A binder for this site on the hydrogenase maturation protease from Metallosphaera had to satisfy two kinds of chemistry at once. The largely helical surface mixed hydrophobic side chains, which favor burial, with acidic and basic ones, which are costly to bury without a polar partner. Every structure and binding change described here came from a computational model assessing predicted interfaces, and none was measured.

Target sequence: MRLIGVGNELHGDEGGRIVEDFGGLFIGPNLDAMDELMRDEDEVIVVDSAKSVRFLVLGLEEIYPGVLSYSELEEYLMRARMRGVKAKVTIVAFSRGHEGEARCFLTCLLSRRST

Starting nanobody (VHH): QVQLVESGGGSVQPGGSLRLSCVVSGYISGVAYIGWFRQVPGKGLEWVSGITRRRDSAYYADSVKGRFTISQDNAKNTVYLQMNSLKPEDTAMYYCAAIVASGGTGYVDAYWGKGTQVTVSS

Backbone model:
Amino acid sequence: MRLIGVGNELHGDEGGRIVEDFGGLFIGPNLDAMDELMRDEDEVIVVDSAKSVRFLVLGLEEIYPGVLSYSELEEYLMRARMRGVKAKVTIVAFSRGHEGEARCFLTCLLSRRST
Amino acid sequence: QVQLVESGGGSVQPGGSLRLSCVVSGYISGVAYIGWFRQVPGKGLEWVSGITRRRDSAYYADSVKGRFTISQDNAKNTVYLQMNSLKPEDTAMYYCAAIVASGGTGYVDAYWGKGTQVTVSS
Repeated sequence: MRLIGVGNELHGDEGGRIVEDFGGLFIGPNLDAMDELMRDEDEVIVVDSAKSVRFLVLGLEEIYPGVLSYSELEEYLMRARMRGVKAKVTIVAFSRGHEGEARCFLTCLLSRRST
Repeated sequence: QVQLVESGGGSVQPGGSLRLSCVVSGYISGVAYIGWFRQVPGKGLEWVSGITRRRDSAYYADSVKGRFTISQDNAKNTVYLQMNSLKPEDTAMYYCAAIVASGGTGYVDAYWGKGTQVTVSS
């Protein structure tokens, strides 16, 4: 699986860097890289920090307007959903103060046994 | 490939202590994170504790915080779980798992040990 962190450094939004603790890749605001990173993957986990969301875990099918506060990530994910991305995409979004919940969830998700 | 071998399990009375060891071998330079998990027969796997290799940052489930301590000795490629104030509900098979990063593009895989039994009973 591929673990990707996103965030806009100009807005102090670097919480997605927690992916680096698990060997993930932090791409900052560079969503143009996302298509290549998701190509030919079975599963992709996208981690984002945002001020408007306490803690959410979503599948790609659950991305609707406003769910991620009309962010650039939301816009990208809505287009990806419409294209029919082959990978299973899981989005973990959290705000400052919820890093512990995000770490706990990522630990369990990344360490899960194949069914 | 990464191999993990747990040891240090056994039987102990409530209030007792055990130290588990997880020895890591193979492609150890790719190991980013090591976690301890436990499983009671017929129940799901429960995350217990984890440690990051680079920053030596330790994390704990609420059920064990204050009682368990995770640490690592990188010279021995070993991660420890010190378990104090053990309770009957800590009885489980304990597994270590490694998250291994490769290629610098965010690829990760998990590798598991075979487990070591911990039994807490009077």

Numbering is sequential along each chain and follows no antibody scheme. Residues belong to the nanobody unless marked as the target's.

In the starting complex, A32 and Y33 of CDR1 and I99 of CDR3 gathered around target F22. From CDR2, T52 and R55 met target D21, while Y59 lay against target R103. The CDR3 backbone hydrogen-bonded to target M1, R2 and L3, and framework residues F37, W47 and W112 covered the helix bearing target C104, T107 and S111. Each candidate was built on the current lead, meaning the best design up to that point, and compared with it.

The first candidate carried A32S in CDR1, and computed binding went down sharply. Alanine had rested against target F22. Serine kept that contact and added a hydrogen bond to the same residue's backbone, so the contacts alone did not explain the loss. In this pose, the bond may not have repaid the cost of taking a hydroxyl out of water.

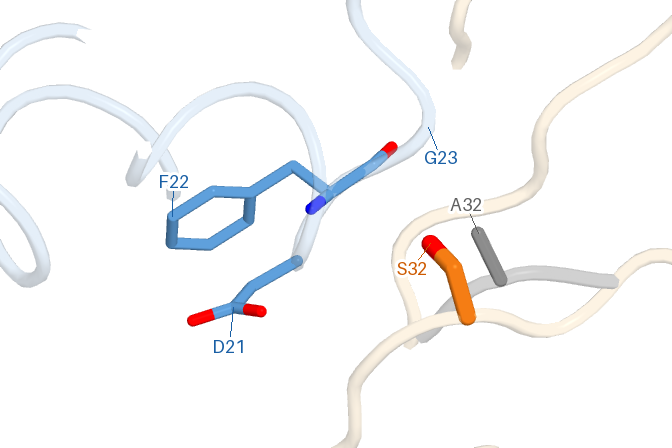
A32S is shown with target D21, F22 and G23, with the old side chain in gray, the new one in orange and the target's residues in blue. Here and below, any dashes link polar atoms that lie close in one sampled model; the description keeps to bonds found in a majority of the models.

A32S+Y107D was predicted to diminish binding. S32 now bonded to the backbones of target F22 and G23. In CDR3, Y107 had only grazed target M1, R2 and E41, whereas aspartate formed a salt bridge with target R2 but sat near the like charge of target E41. The loss was smaller than with A32S alone, suggesting that the aspartate offered some compensation.

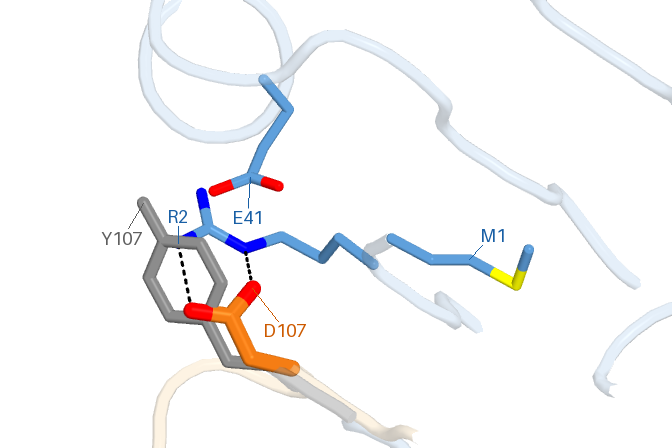
Y107D is shown with target M1, R2 and E41.

With D109E in CDR3, computed binding stayed about level. Neither acid made a lasting contact with the target, so lengthening the side chain by one methylene apparently had little to act on. The starting design remained the current lead.

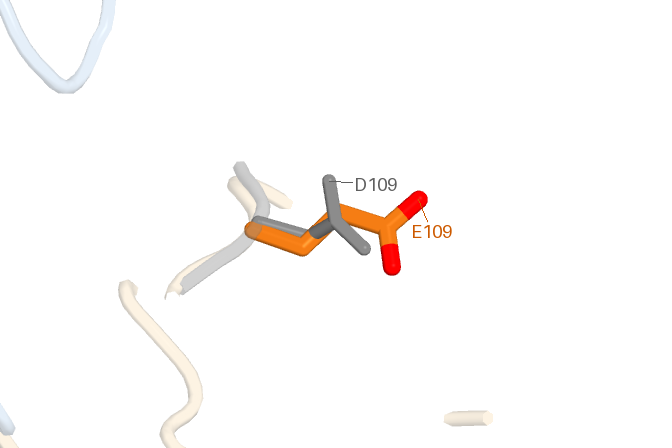
D109E is shown with no target residue near enough to draw.

V108M, also in CDR3, sent computed binding far down. Valine had sat against target G23 while its backbone paired with that of target M1. The methionine variant could not be placed reliably on the target, leaving no new contacts to interpret. A long, flexible side chain may have fitted poorly where a compact one had been.

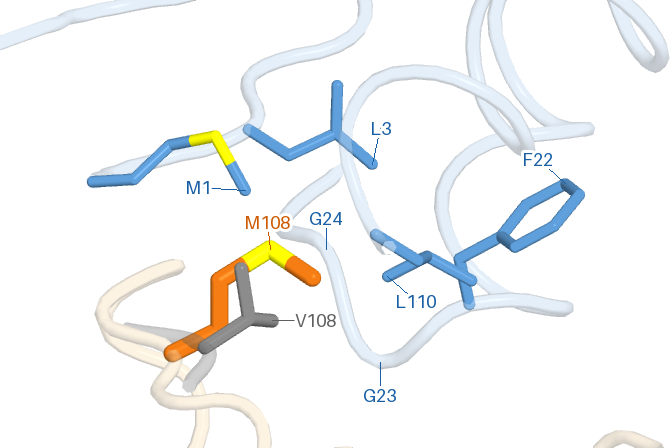
V108M appears among target M1, L3, F22, G23, G24 and L110.

The CDR2 mutation T52N was predicted to diminish binding greatly. Threonine had leaned on target D21, and with asparagine the model found no dependable arrangement for the complex. One possibility is that the starting geometry had no suitable place for a longer, more polar amide beside that carboxylate.

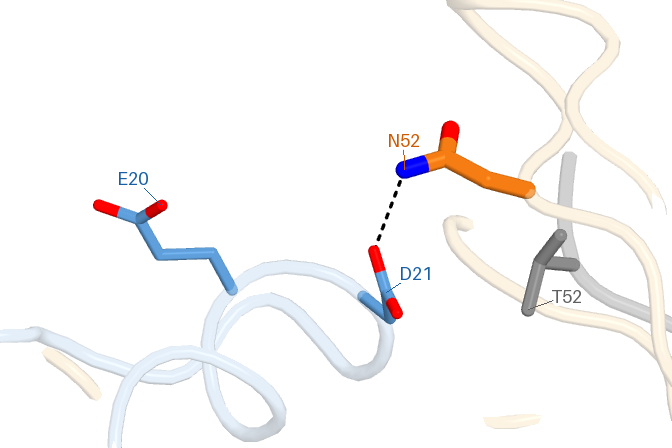
T52N is shown beside target E20 and D21.

T105N in CDR3 left computed binding essentially unchanged. Threonine had hydrogen-bonded to target R2 through both its backbone and its side chain, and asparagine retained only the backbone bond. The bond from the hydroxyl therefore seemed dispensable.

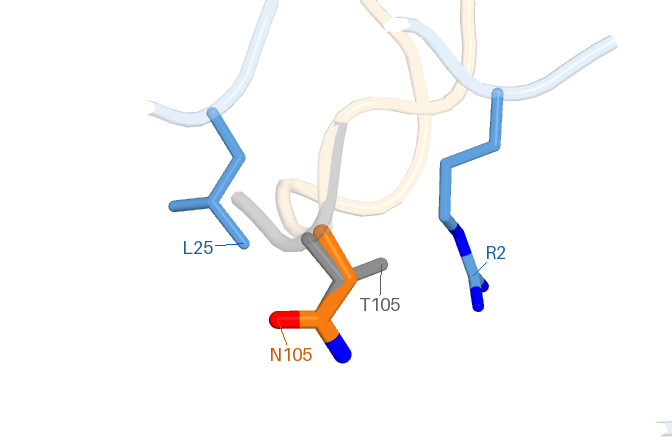
T105N is shown with target R2 and L25.

The next candidate combined V108P+D109E, and computed binding went up. Position 108 gave up its backbone bond to target M1 and its contact with target G23, and the proline settled against target F22 and L110. Proline has no backbone NH to donate, but its rigid, nonpolar ring plausibly suited this hydrophobic pair. E109 only brushed target L110 and had been neutral alone, which pointed to proline as the likelier cause, although V108P was never tried separately.

The nanobody also shifted on the target. A32 and Y33 left target F22, and W47 left target C104. Y33 instead lay against target D21 and R103, hydrogen-bonding to the arginine. Both mutations were carried forward in the current lead.

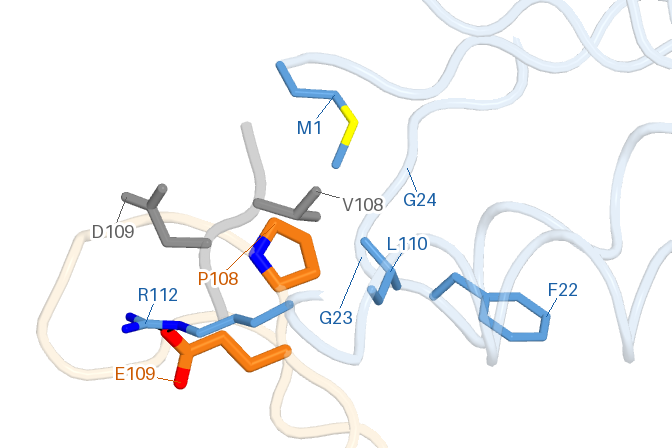
V108P+D109E is shown with target M1, F22, G23, G24, L110 and R112.

Y107D, added to that design, was predicted to boost binding. Tyrosine had made only glancing contact with target M1, while aspartate formed a salt bridge with target R113. An underused aromatic ring had thus been exchanged for a complementary charge, this time without the close approach to target E41 seen earlier. D107 joined the current lead.

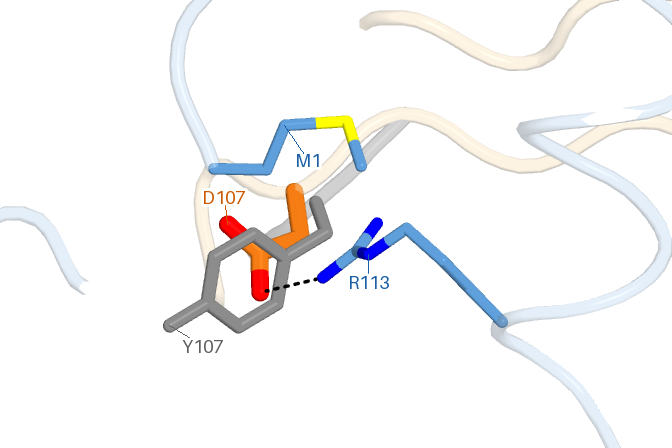
Y107D is shown with target M1 and R113.

Computed binding went down with Y59F+D107N. In CDR2, phenylalanine skimmed target D21 and R103 just as tyrosine had. N107 lay against target R113 and bonded to the backbone of target M1, but a neutral amide could not preserve the salt bridge. T52 also lost its hydrogen bond to target D21. The missing charge was a plausible cause, though the two mutations were not separated.

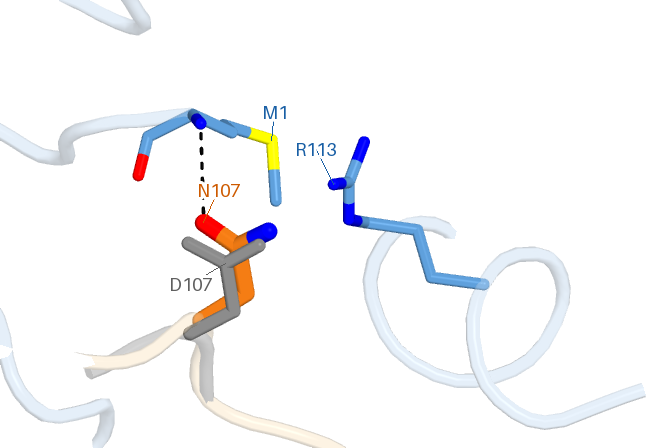
D107N is shown with target M1 and R113.

For Y33V in CDR1, the prediction was a steep fall in binding. The tyrosine had spanned target D21 and R103 and hydrogen-bonded to the latter. The valine variant yielded no trustworthy pose, perhaps because a short aliphatic side chain could supply neither the ring's reach nor its polar tip.

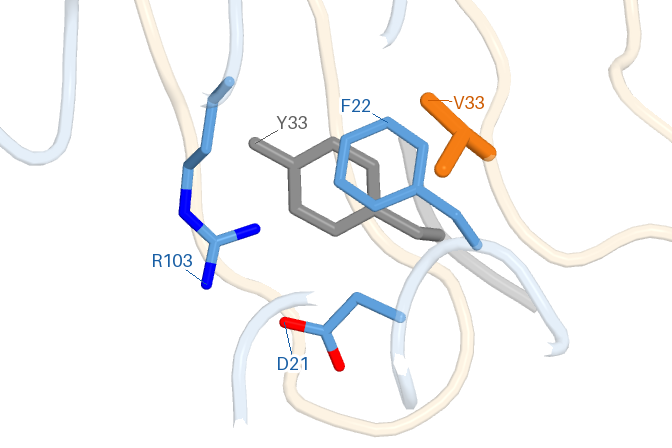
Y33V appears with target D21, F22 and R103.

Y33F+T52N was predicted to diminish binding. N52 hydrogen-bonded to target D21, as threonine did in the current lead. F33 still touched target D21 but lost both the packing and the hydrogen bond with target R103. The contacts cast suspicion on the missing tyrosine hydroxyl, although this pair alone could not establish it.

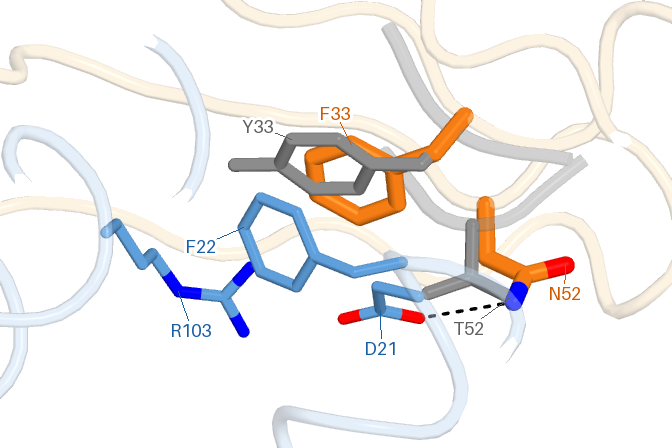
Y33F+T52N is shown with target D21, F22 and R103.

R53V in CDR2 made little difference to computed binding. Neither arginine nor valine engaged the target consistently. Nearby, R55 gained a salt bridge with target D21 while T52 lost its hydrogen bond to it, and the two changes may have offset each other. The mutation was not kept.

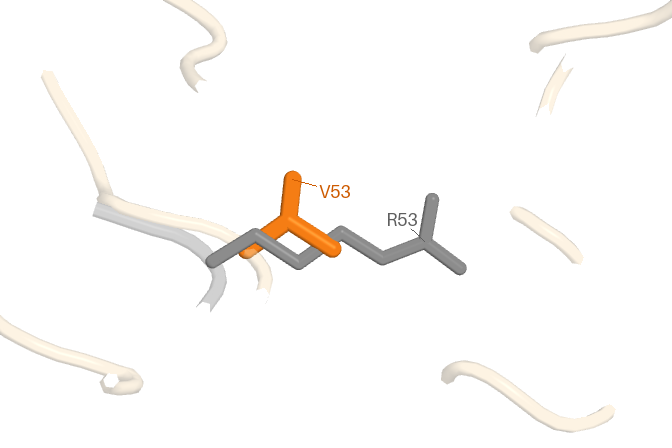
R53V is shown without target residues, as none lay close enough to draw.

After A101I in CDR3, computed binding held about steady. Alanine had lightly touched target F22 and G23, and the larger isoleucine made fuller contact with target G23. Glycine offers little nonpolar surface to bury, which may be why the added bulk brought no clear return.

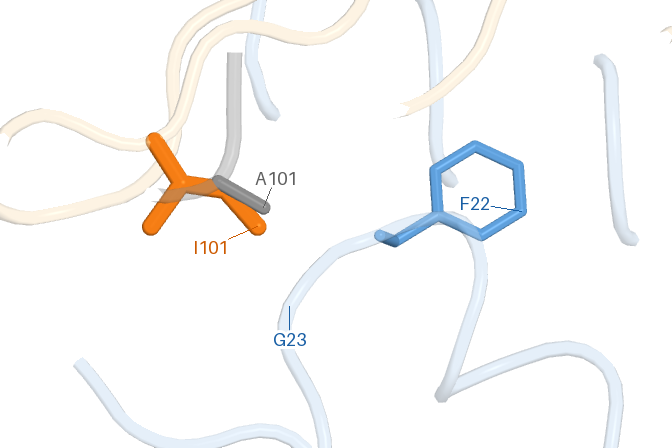
A101I is shown beside target F22 and G23.

T52N was then tried alone on the current lead, and computed binding went up. Asparagine preserved threonine's hydrogen bond to target D21. The visible gain was at Y59, which now hydrogen-bonded to target D21 and packed against target D21 and R103, so the benefit appeared to be indirect. N52 was carried forward.

The same mutation had been very costly in the starting design, suggesting that it depended on the shifted pose, in which position 52 already served as a hydrogen-bonding partner. This candidate also differed from Y33F+T52N only at position 33, which tied that earlier loss to Y33F.

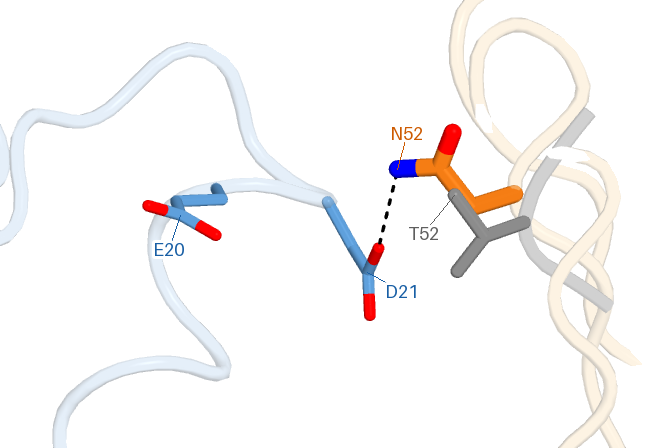
T52N is shown with target E20 and D21.

S57T in CDR2 was predicted to leave binding much as it was. Neither small hydroxyl residue held a persistent contact with the target. I99 picked up a contact with target T107 elsewhere, but the candidate did not displace the current lead.

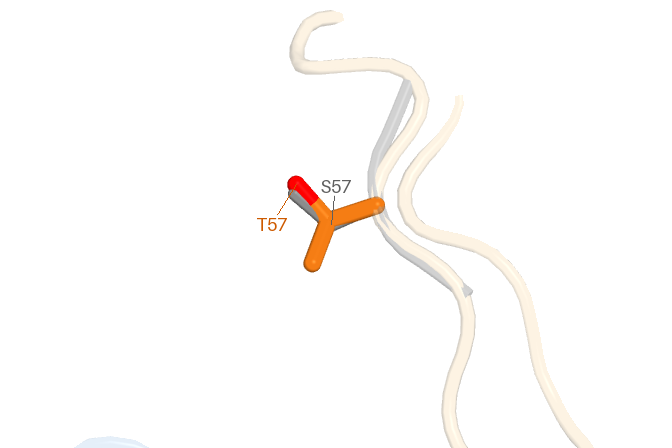
S57T is shown with no target residue in drawing range.

With Y33H, computed binding went down. Like phenylalanine, histidine stayed against target D21 but lost tyrosine's packing and hydrogen bond with target R103. A ring capable of hydrogen bonding was apparently not sufficient, and the position seemed to need an acceptor held as far out as the tyrosine hydroxyl.

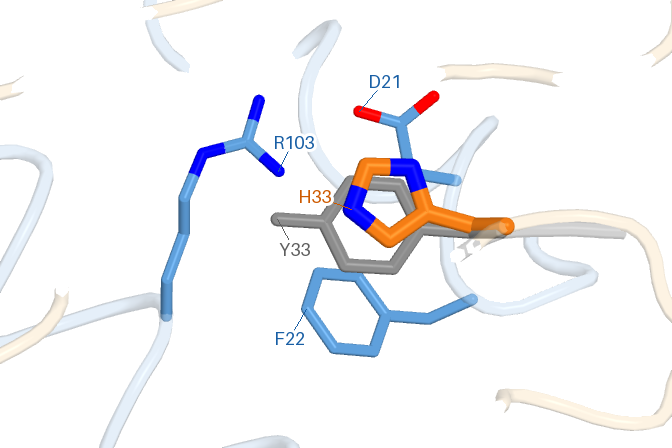
Y33H appears with target D21, F22 and R103.

The CDR2 mutation R54K had no clear effect on computed binding. It conserved the positive charge at a position where neither side chain had a stable partner on the target, so there was probably little to gain or lose.

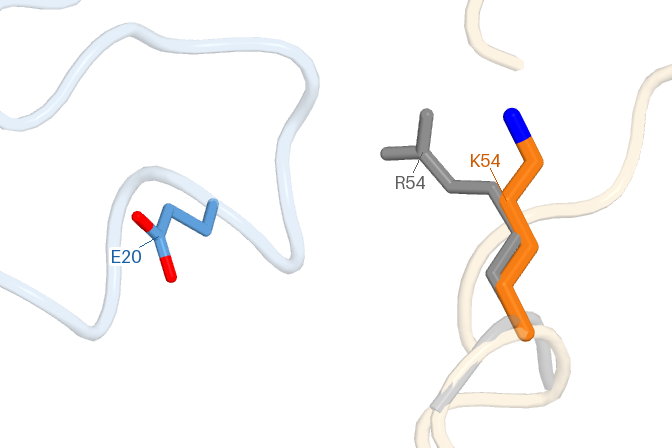
R54K is shown near target E20.

A32S, tried on the current lead, left computed binding roughly unchanged. Alanine now only grazed target D21, and serine added a hydrogen bond to that residue's backbone. Since position 32 no longer rested on target F22, the hydroxyl may have been easier to accommodate than at the start. Its extra bond still brought no predicted advantage, and alanine stayed.

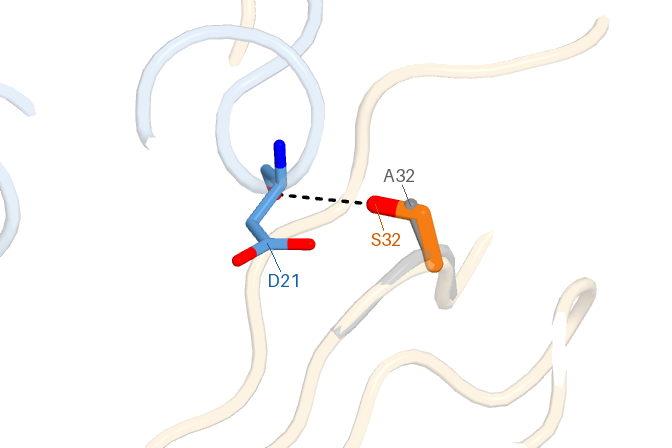
A32S is shown beside target D21.

The best design overall carried T52N+Y107D+V108P+D109E. Its computed binding was far above that of the starting nanobody, and its interface was predicted with confidence.

Final sequence: QVQLVESGGGSVQPGGSLRLSCVVSGYISGVAYIGWFRQVPGKGLEWVSGINRRRDSAYYADSVKGRFTISQDNAKNTVYLQMNSLKPEDTAMYYCAAIVASGGTGDPEAYWGKGTQVTVSS

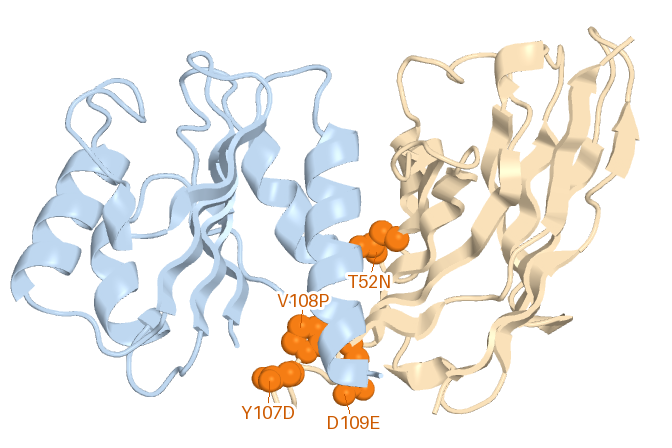
The whole final complex is shown with the target in pale blue, the binder in pale orange and the side chains that differ from the start as orange spheres.

The predictions favored a polar network around target D21 and R103, built from tyrosine at 33, asparagine at 52 and tyrosine at 59, with R55 pairing with target E20 alongside. In CDR3, they favored an acid at 107 facing target R113 and a compact proline at 108 against target L110, with I99 covering target F22 and L110. Other contacts were present but never tested by mutation. A110 packed on the target helix and made backbone hydrogen bonds to target L110 and S114, while the large nonpolar framework residues F37, L45, W47 and W112 lined the stretch from target G100 to S111.

The predictions argued against replacing Y33 with a shorter or hydroxyl-free side chain, against methionine at 108 in the starting pose and, less certainly, against neutralizing D107. The substitutions tried singly at 53, 54, 57, 101, 105 and 109 made little difference, and an added hydrogen bond at 32 never raised computed binding. Asparagine at 52 was favored only after the CDR3 mutations and the accompanying shift, so the preferred side chains are best carried over as a set, with polar partners for target D21 and R103, nonpolar cover for target F22 and L110, and a negative charge for target R113.